# Reading a minibinder's interface with glutathione S-transferase

A tyrosine on one of the target's helices stands out at this site on glutathione S-transferase, meeting both oily and charged side chains of a 70-residue minibinder. All structures and outcomes here are computed, so binding is predicted and never measured.

Target sequence: MRLFFYPHACSMAIHIALKETGQEFDTEFVDLSTKVTGSGLDYLKINPKGAVPALGLENGKVITEVTTILTYLADLVPEKNLIPKSSSFERYEMMSLLSFISMDIHKNFSAFFYKEKIDSWIEVSKHKLSRSFDFIENKLQSNQYLNGNEISIADFYFFVMLHWCDYFSIDLEKWPKILNLKYNLGKRSSVQEVLKFESSIVL

Starting binder: MTLREEMEEKLLKIIDKQKNPELKRRLEKILAENVEKIDTEDDYYKVAFFIHMEIAIILSPSGNAYDDMQ

That tyrosine is the target's Tyr167. The binder lays helix 3 against it, helix 1 beside the target's C-terminus, and a trailing loop across the target's Phe113. Each round mutates the current lead, the best design so far.

## Round 1: M53F, P61D, Y66I

Q: What follows from M53F in helix 3 with P61D and Y66I in the trailing loop?

A: Predicted affinity is much lower, so the starting design stays. Phe53 adds the target's His8 and Ala9 to methionine's contacts, but Asp61 loses proline's hold on target Leu32 and Ser33, and Ile66 no longer reaches target His106 and Lys107. The loop's losses may outweigh the added packing.

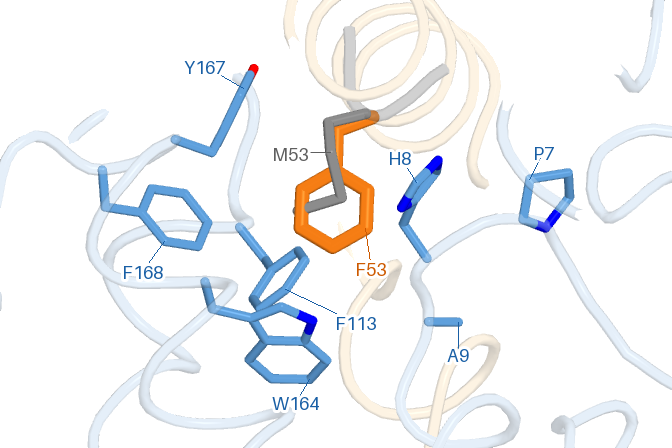
M53F near the target's His8, Phe113 and Trp164, with the old side chain gray, the new one orange and target residues blue. The close-ups each come from a single predicted structure, whose polar contacts are dashed; the text goes by what most predictions agree on, which may be fewer bonds.

## Round 2: Q18M, P61L

Q: How do the loop mutations Q18M and P61L fare?

A: They lower predicted affinity and are dropped. Gln18 only grazed the target's Leu203, and methionine finds no lasting partner. Leu61 keeps target Ser33 but loses Leu32, suggesting that proline's rigid ring positions this loop better.

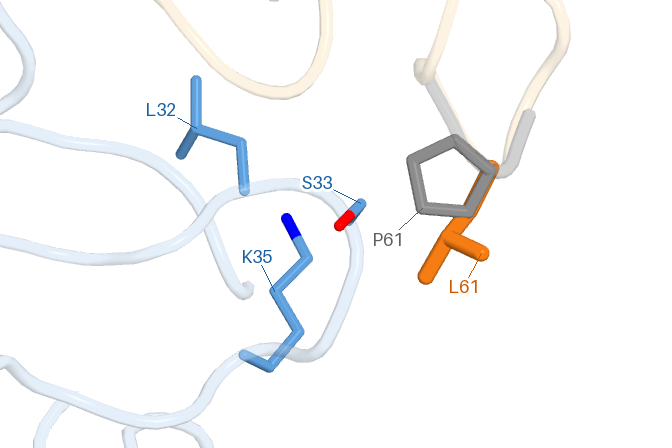
P61L beside the target's Leu32, Ser33 and Lys35.

## Round 3: K17Q, E54D

Q: What happens with K17Q in helix 1 and E54D in helix 3?

A: Predicted affinity is lower, and neither is kept. Lys17 lay against the target's Val202 and Leu203, hydrogen-bonding to the latter's backbone, while the shorter glutamine merely brushes them. Asp54 retains the bond to target Tyr167, making position 17 the likelier cause.

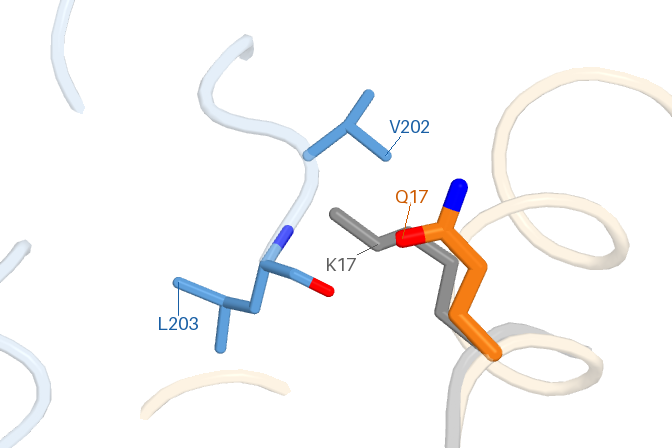
K17Q next to the target's Val202 and Leu203.

## Round 4: F49T, E54F, L59F

Q: Where do F49T, E54F and L59F, all in helix 3, leave the design?

A: Behind the current lead, with lower predicted affinity. Thr49 hydrogen-bonds to the target's His8 and His163 but gives up phenylalanine's packing on Trp164 and Tyr167, probably a poor trade in an aromatic pocket. Phe54 loses the bond to Tyr167, and position 59 still just skims target Ser33.

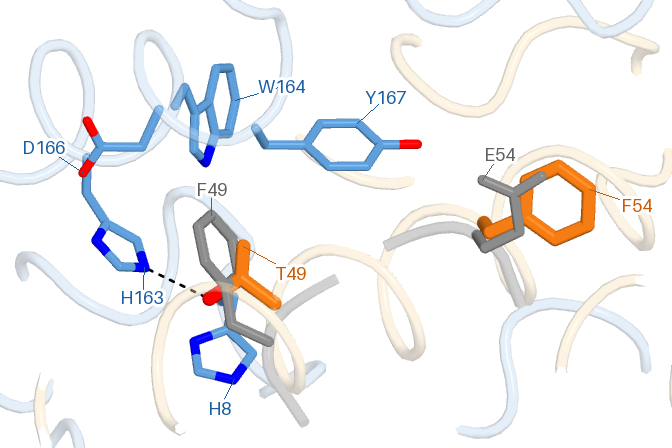
F49T and E54F around the target's His8, His163, Trp164 and Tyr167.

## Round 5: Y45H, E54N, M69E

Q: What comes of Y45H and E54N in helix 3 with M69E in the trailing loop?

A: Predicted affinity falls steeply, and the current lead stands. His45 loses a backbone bond to the target's Ser199, while Asn54 still bonds to Tyr167. Glu69 gains bonds to the backbone of target Cys10 and Val52 but leaves Tyr6 and Phe113. Placing a charge in methionine's oily surroundings may be costly.

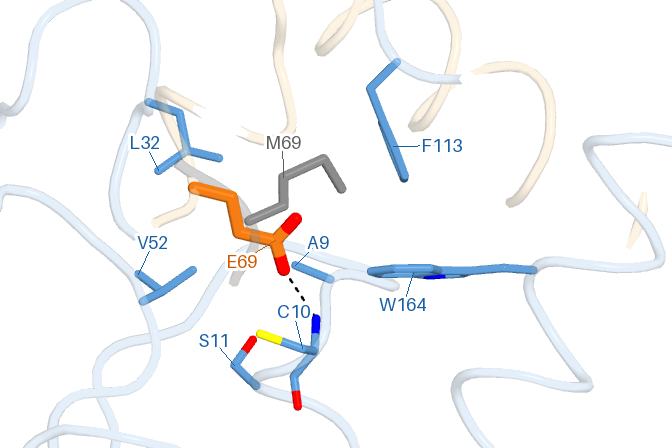
M69E among the target's Ala9, Cys10, Val52 and Phe113.

## Round 6: F49M, F50L

Q: What do F49M and F50L do in helix 3?

A: They give higher predicted affinity, and this design becomes the current lead. Met49 keeps the target's His8, His163 and Tyr167, exchanging Trp164 for Asp166. Leu50 keeps Tyr167 but releases Asp166. Elsewhere, binder Asp42 gains a hydrogen bond to target Gln192. Flexible methionine may let the helix settle better, though neither mutation is tested alone.

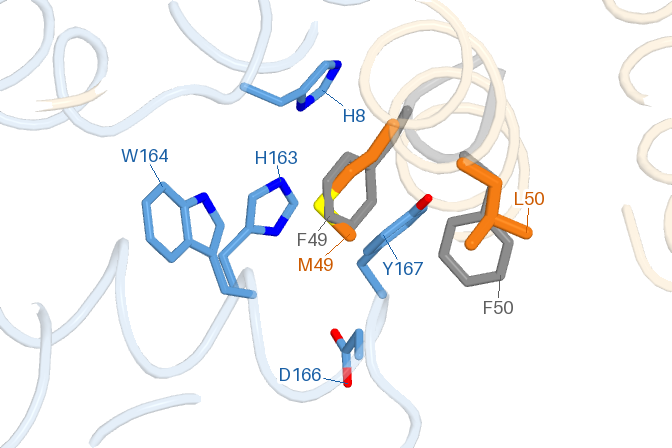
F49M and F50L against the target's His163, Asp166 and Tyr167.

## Round 7: Y45F, A65D

Q: How does the binder take Y45F in helix 3 and A65D in the trailing loop?

A: Its predicted affinity is lower, so both are discarded. Phe45 preserves tyrosine's packing on the target's Leu195, Lys196 and Ser199. Asp65, however, loses alanine's packing and backbone bond with target Phe113. A carboxylate plausibly suits that ring less than a methyl group does.

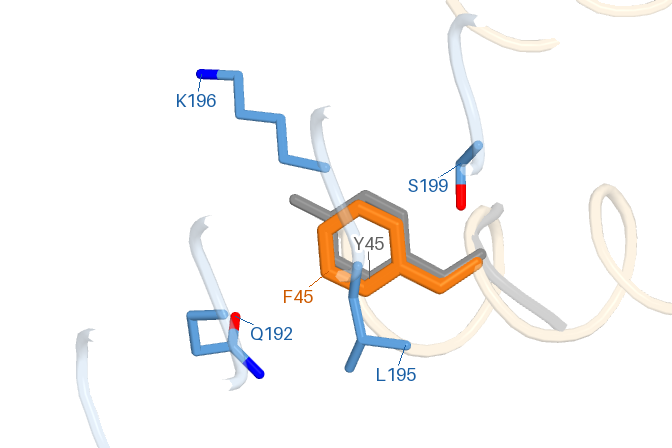
Y45F beside the target's Leu195, Lys196 and Ser199.

## Round 8: L11G, M53L

Q: What is the effect of L11G in helix 1 with M53L in helix 3?

A: Predicted affinity is higher, and both carry forward. Position 11 has no lasting target contact before or after. Leu53 keeps the target's His8 and Tyr167 while withdrawing from Phe113 and Trp164. Binder Met49 now reaches Trp164, and binder Lys10 engages target Ser200 and Val202. The gain may come from this repacking.

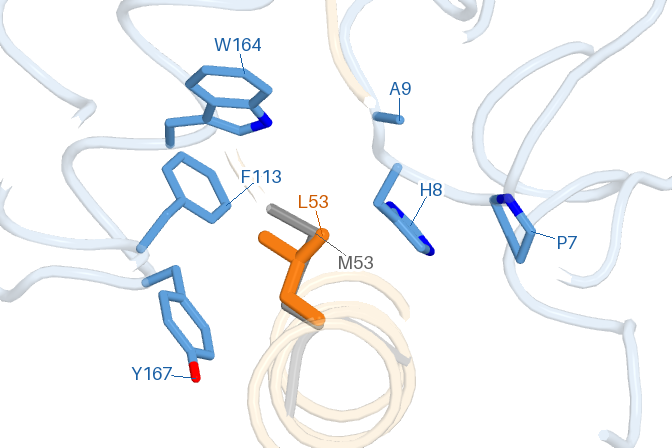
M53L near the target's His8, Phe113, Trp164 and Tyr167.

## Round 9: A48T, E54K

Q: What results from A48T and E54K in helix 3?

A: Predicted affinity is about the same, and the current lead is retained. Thr48 still rests on the target's Ser199 and adds hydrogen bonds to it and to His8. Lys54 gives up glutamate's bond to target Tyr167. The changes may cancel, or both may matter little.

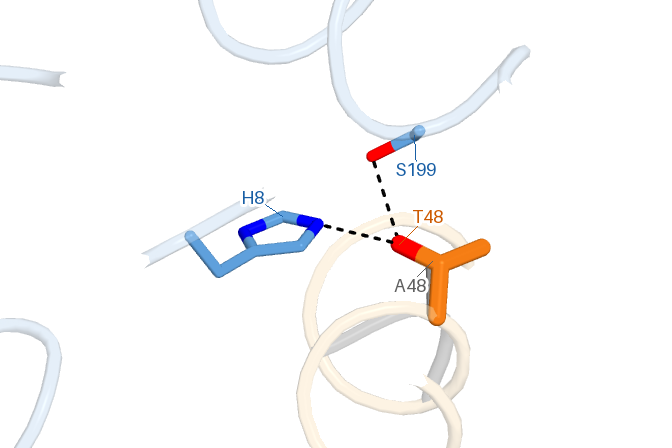
A48T beside the target's His8 and Ser199.

## Round 10: Y45D, G63Y, N64L

Q: How does Y45D in helix 3 fare alongside G63Y and N64L in the trailing loop?

A: The combination has far lower predicted affinity and is set aside. Asp45 bonds to the target's Ser199 but no longer packs on it or Lys196. Tyr63 swaps glycine's backbone bond with target Lys115 for contact with Tyr114, and Leu64 cannot repeat asparagine's bond to target Ser110. Binder Ala65 also loses its bond to target Phe113, suggesting a displaced loop.

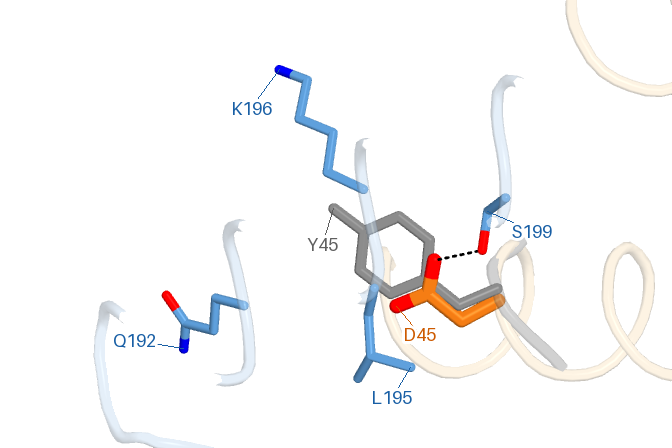
Y45D near the target's Leu195, Lys196 and Ser199.

## Round 11: L50I, L53F, L59A

Q: What do L50I, L53F and L59A bring to helix 3?

A: Lower predicted affinity, so none is adopted. Ile50 still packs on the target's Tyr167, and Ala59, like leucine, hardly meets target Ser33. Phe53 adds target Ala9, Phe113 and Trp164, but binder His52 loses target His8. As in round 1, a ring at 53 touches more without a better result, perhaps through crowding.

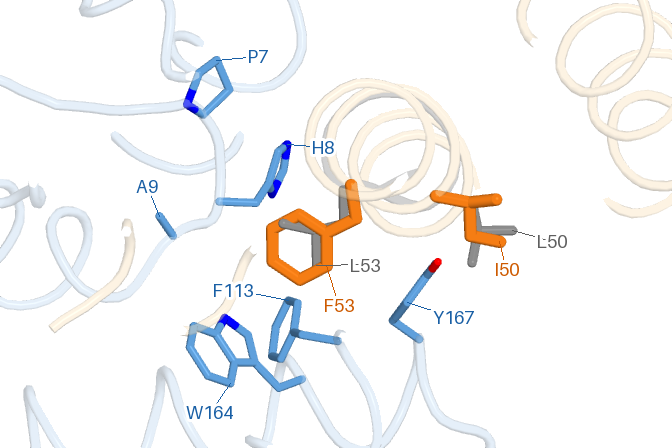
L53F and L50I near the target's His8, Trp164 and Tyr167.

## Round 12: K17R, Q18D, D68P

Q: What follows K17R in helix 1, Q18D just beyond it and D68P in the trailing loop?

A: Predicted affinity drops sharply, leaving the current lead in place. Arg17 trades packing on the target's Leu203 for a bond to its backbone, while Asp18 loses such a bond. Pro68 keeps target Leu32 and Val52 but forfeits aspartate's salt bridge with Lys35. That loss probably contributes, as may helix 1 slipping off target Val202.

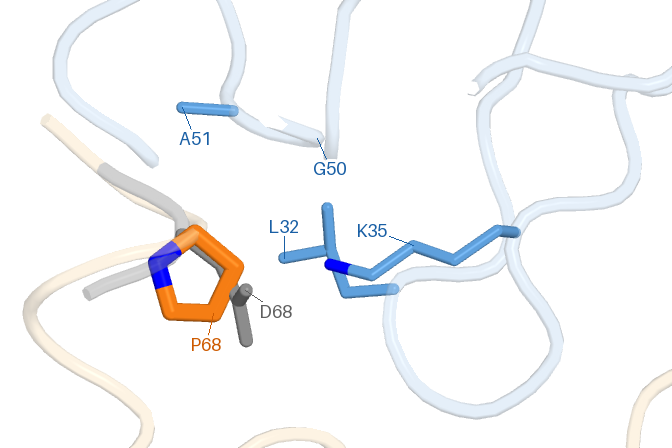
D68P beside the target's Leu32 and Lys35.

## Round 13: K10F, D39E, L50F

Q: How do K10F in helix 1, D39E in a loop and L50F in helix 3 turn out?

A: Predicted affinity is higher, making this the current lead. Phe10 gives up lysine's bond to the backbone of the target's Ser200 but spreads across Ser199 to Val202, a partly oily stretch that should suit a ring. Phe50 regains target Asp166 alongside Tyr167. Position 39 stays clear of the target.

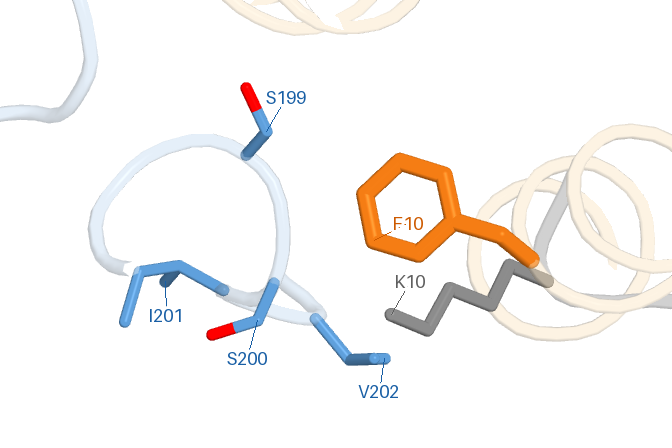
K10F along the target's Ser199, Ser200, Ile201 and Val202.

## Round 14: F10M, Y66H

Q: What happens with F10M in helix 1 and Y66H in the trailing loop?

A: Predicted affinity hardly moves, and neither is kept. Met10 holds only the target's Ser200. His66 preserves tyrosine's contacts with target His106, Lys107, Ser110 and Phe113, adding Phe109 and a bond to the His106 backbone. Those gains may offset the thinner packing at 10.

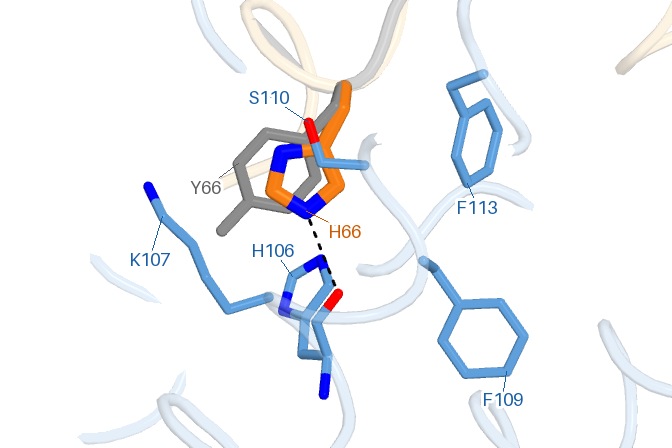
Y66H among the target's His106, Lys107, Phe109, Ser110 and Phe113.

## Round 15: M49T, L53Y, Q70M

Q: What comes of M49T and L53Y in helix 3 with Q70M at the binder's end?

A: Predicted affinity is lower, and the current lead stays. Thr49 again bonds to the target's His8 and His163 while abandoning Trp164 and Tyr167. Tyr53 adds packing on target Phe113 and Trp164, plus bonds to His8 and Trp164. Met70 leaves glutamine's backbone bonds with target Val52 and Val66 for the pocket around Phe113. The new bonds seem not to repay these rearrangements.

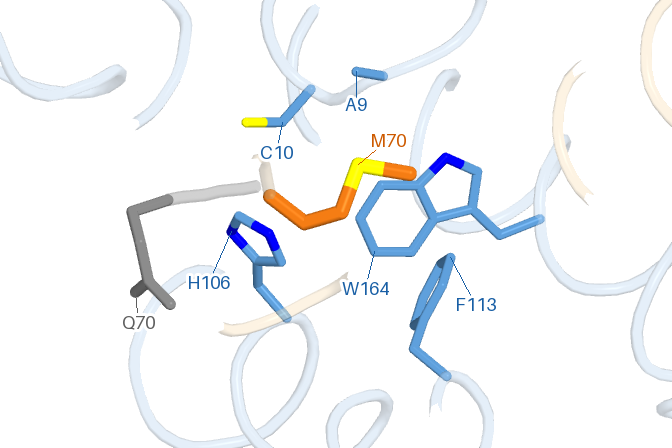
Q70M near the target's Ala9, His106, Phe113 and Trp164, with the old binder laid onto the new pose.

## Round 16: K46M, I55N, G63M

Q: How do K46M and I55N in helix 3 fare with G63M in the trailing loop?

A: They are dropped, with lower predicted affinity. Met46 still touches the target's Asp166 but lacks lysine's complementary charge. Asn55 bonds to target Tyr6 yet puts a polar group against oily Leu203, where isoleucine sat. Met63 keeps the backbone bond with target Lys115. The contacts single out no cause.

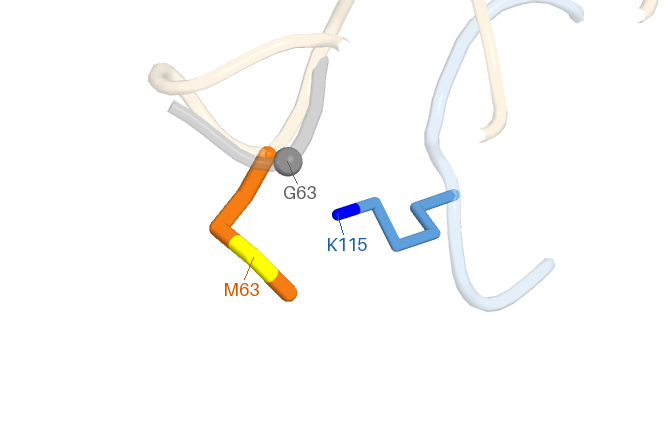
G63M beside the target's Lys115.

## Round 17: Q18A, H52R

Q: What do Q18A, just past helix 1, and H52R in helix 3 change?

A: Predicted affinity is essentially unchanged, so the current lead remains. Ala18 loses the bond to the backbone of the target's Leu203, and Arg52 makes one. Arginine also keeps histidine's links to target Tyr6, Pro7, His8 and the Ile201 backbone, though it packs less on the C-terminus. One bond may replace the other.

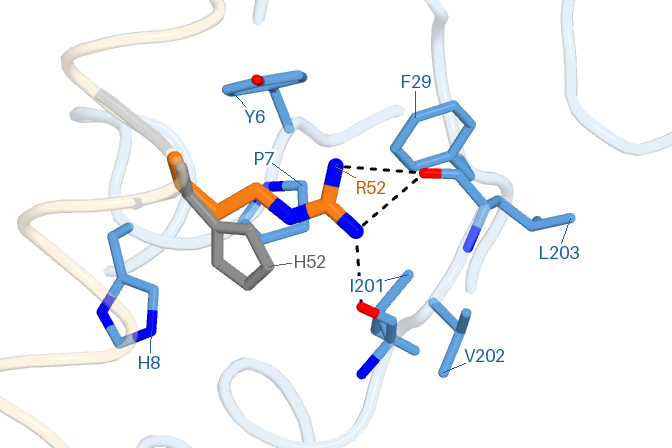
H52R between the target's Tyr6 to His8 and Ile201 to Leu203.

## Round 18: I57R, I58H

Q: Where do I57R and I58H in helix 3 leave the binder?

A: At much the same predicted affinity, and they are not carried forward. Arg57 keeps the target's Phe113 and trades isoleucine's packing on Lys115, Tyr167 and Phe168 for hydrogen bonds to Tyr167 and the backbone of Tyr114 and Lys115. His58 only grazes Lys115, where isoleucine packed. Polar contacts apparently can stand in for oily ones here.

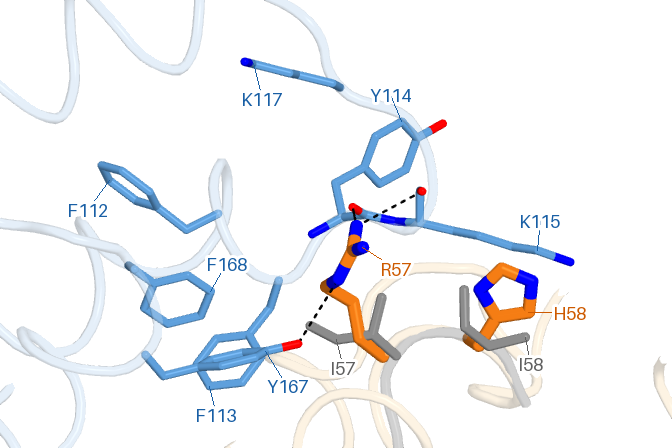
I57R and I58H near the target's Phe113, Tyr114, Lys115 and Tyr167.

## The final design

The best design comes from round 13 and carries K10F, L11G, D39E, F49M and M53L, with position 50 back to phenylalanine. Its predicted affinity is far higher than the starting binder's, and its interface is modelled with confidence.

Final binder: MTLREEMEEFGLKIIDKQKNPELKRRLEKILAENVEKIETEDDYYKVAMFIHLEIAIILSPSGNAYDDMQ

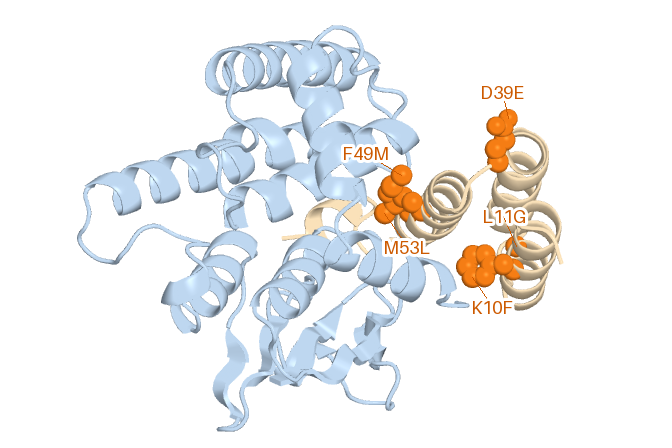
The whole final complex, with the target pale blue, the binder pale orange and side chains that differ from the start as orange spheres.

## What this target wants

Every round combines mutations, so these preferences are inferences. Against the target's His8, Trp164 and Tyr167, the predictions favor hydrophobic side chains on helix 3: methionine at 49, phenylalanine or leucine at 50, and leucine at 53. Along the target's C-terminal stretch, they favor keeping binder Phe10, Lys17, Tyr45 and Ile55, with histidine or arginine at 52.

In the binder's trailing loop, they favor Pro61, Gly63, Asn64 and Ala65, tyrosine or histidine at 66, Asp68 paired with the target's Lys35, and oily Met69. They weigh against threonine at 49, aromatic rings at 53, and acidic side chains at 45, 61, 65 or 69.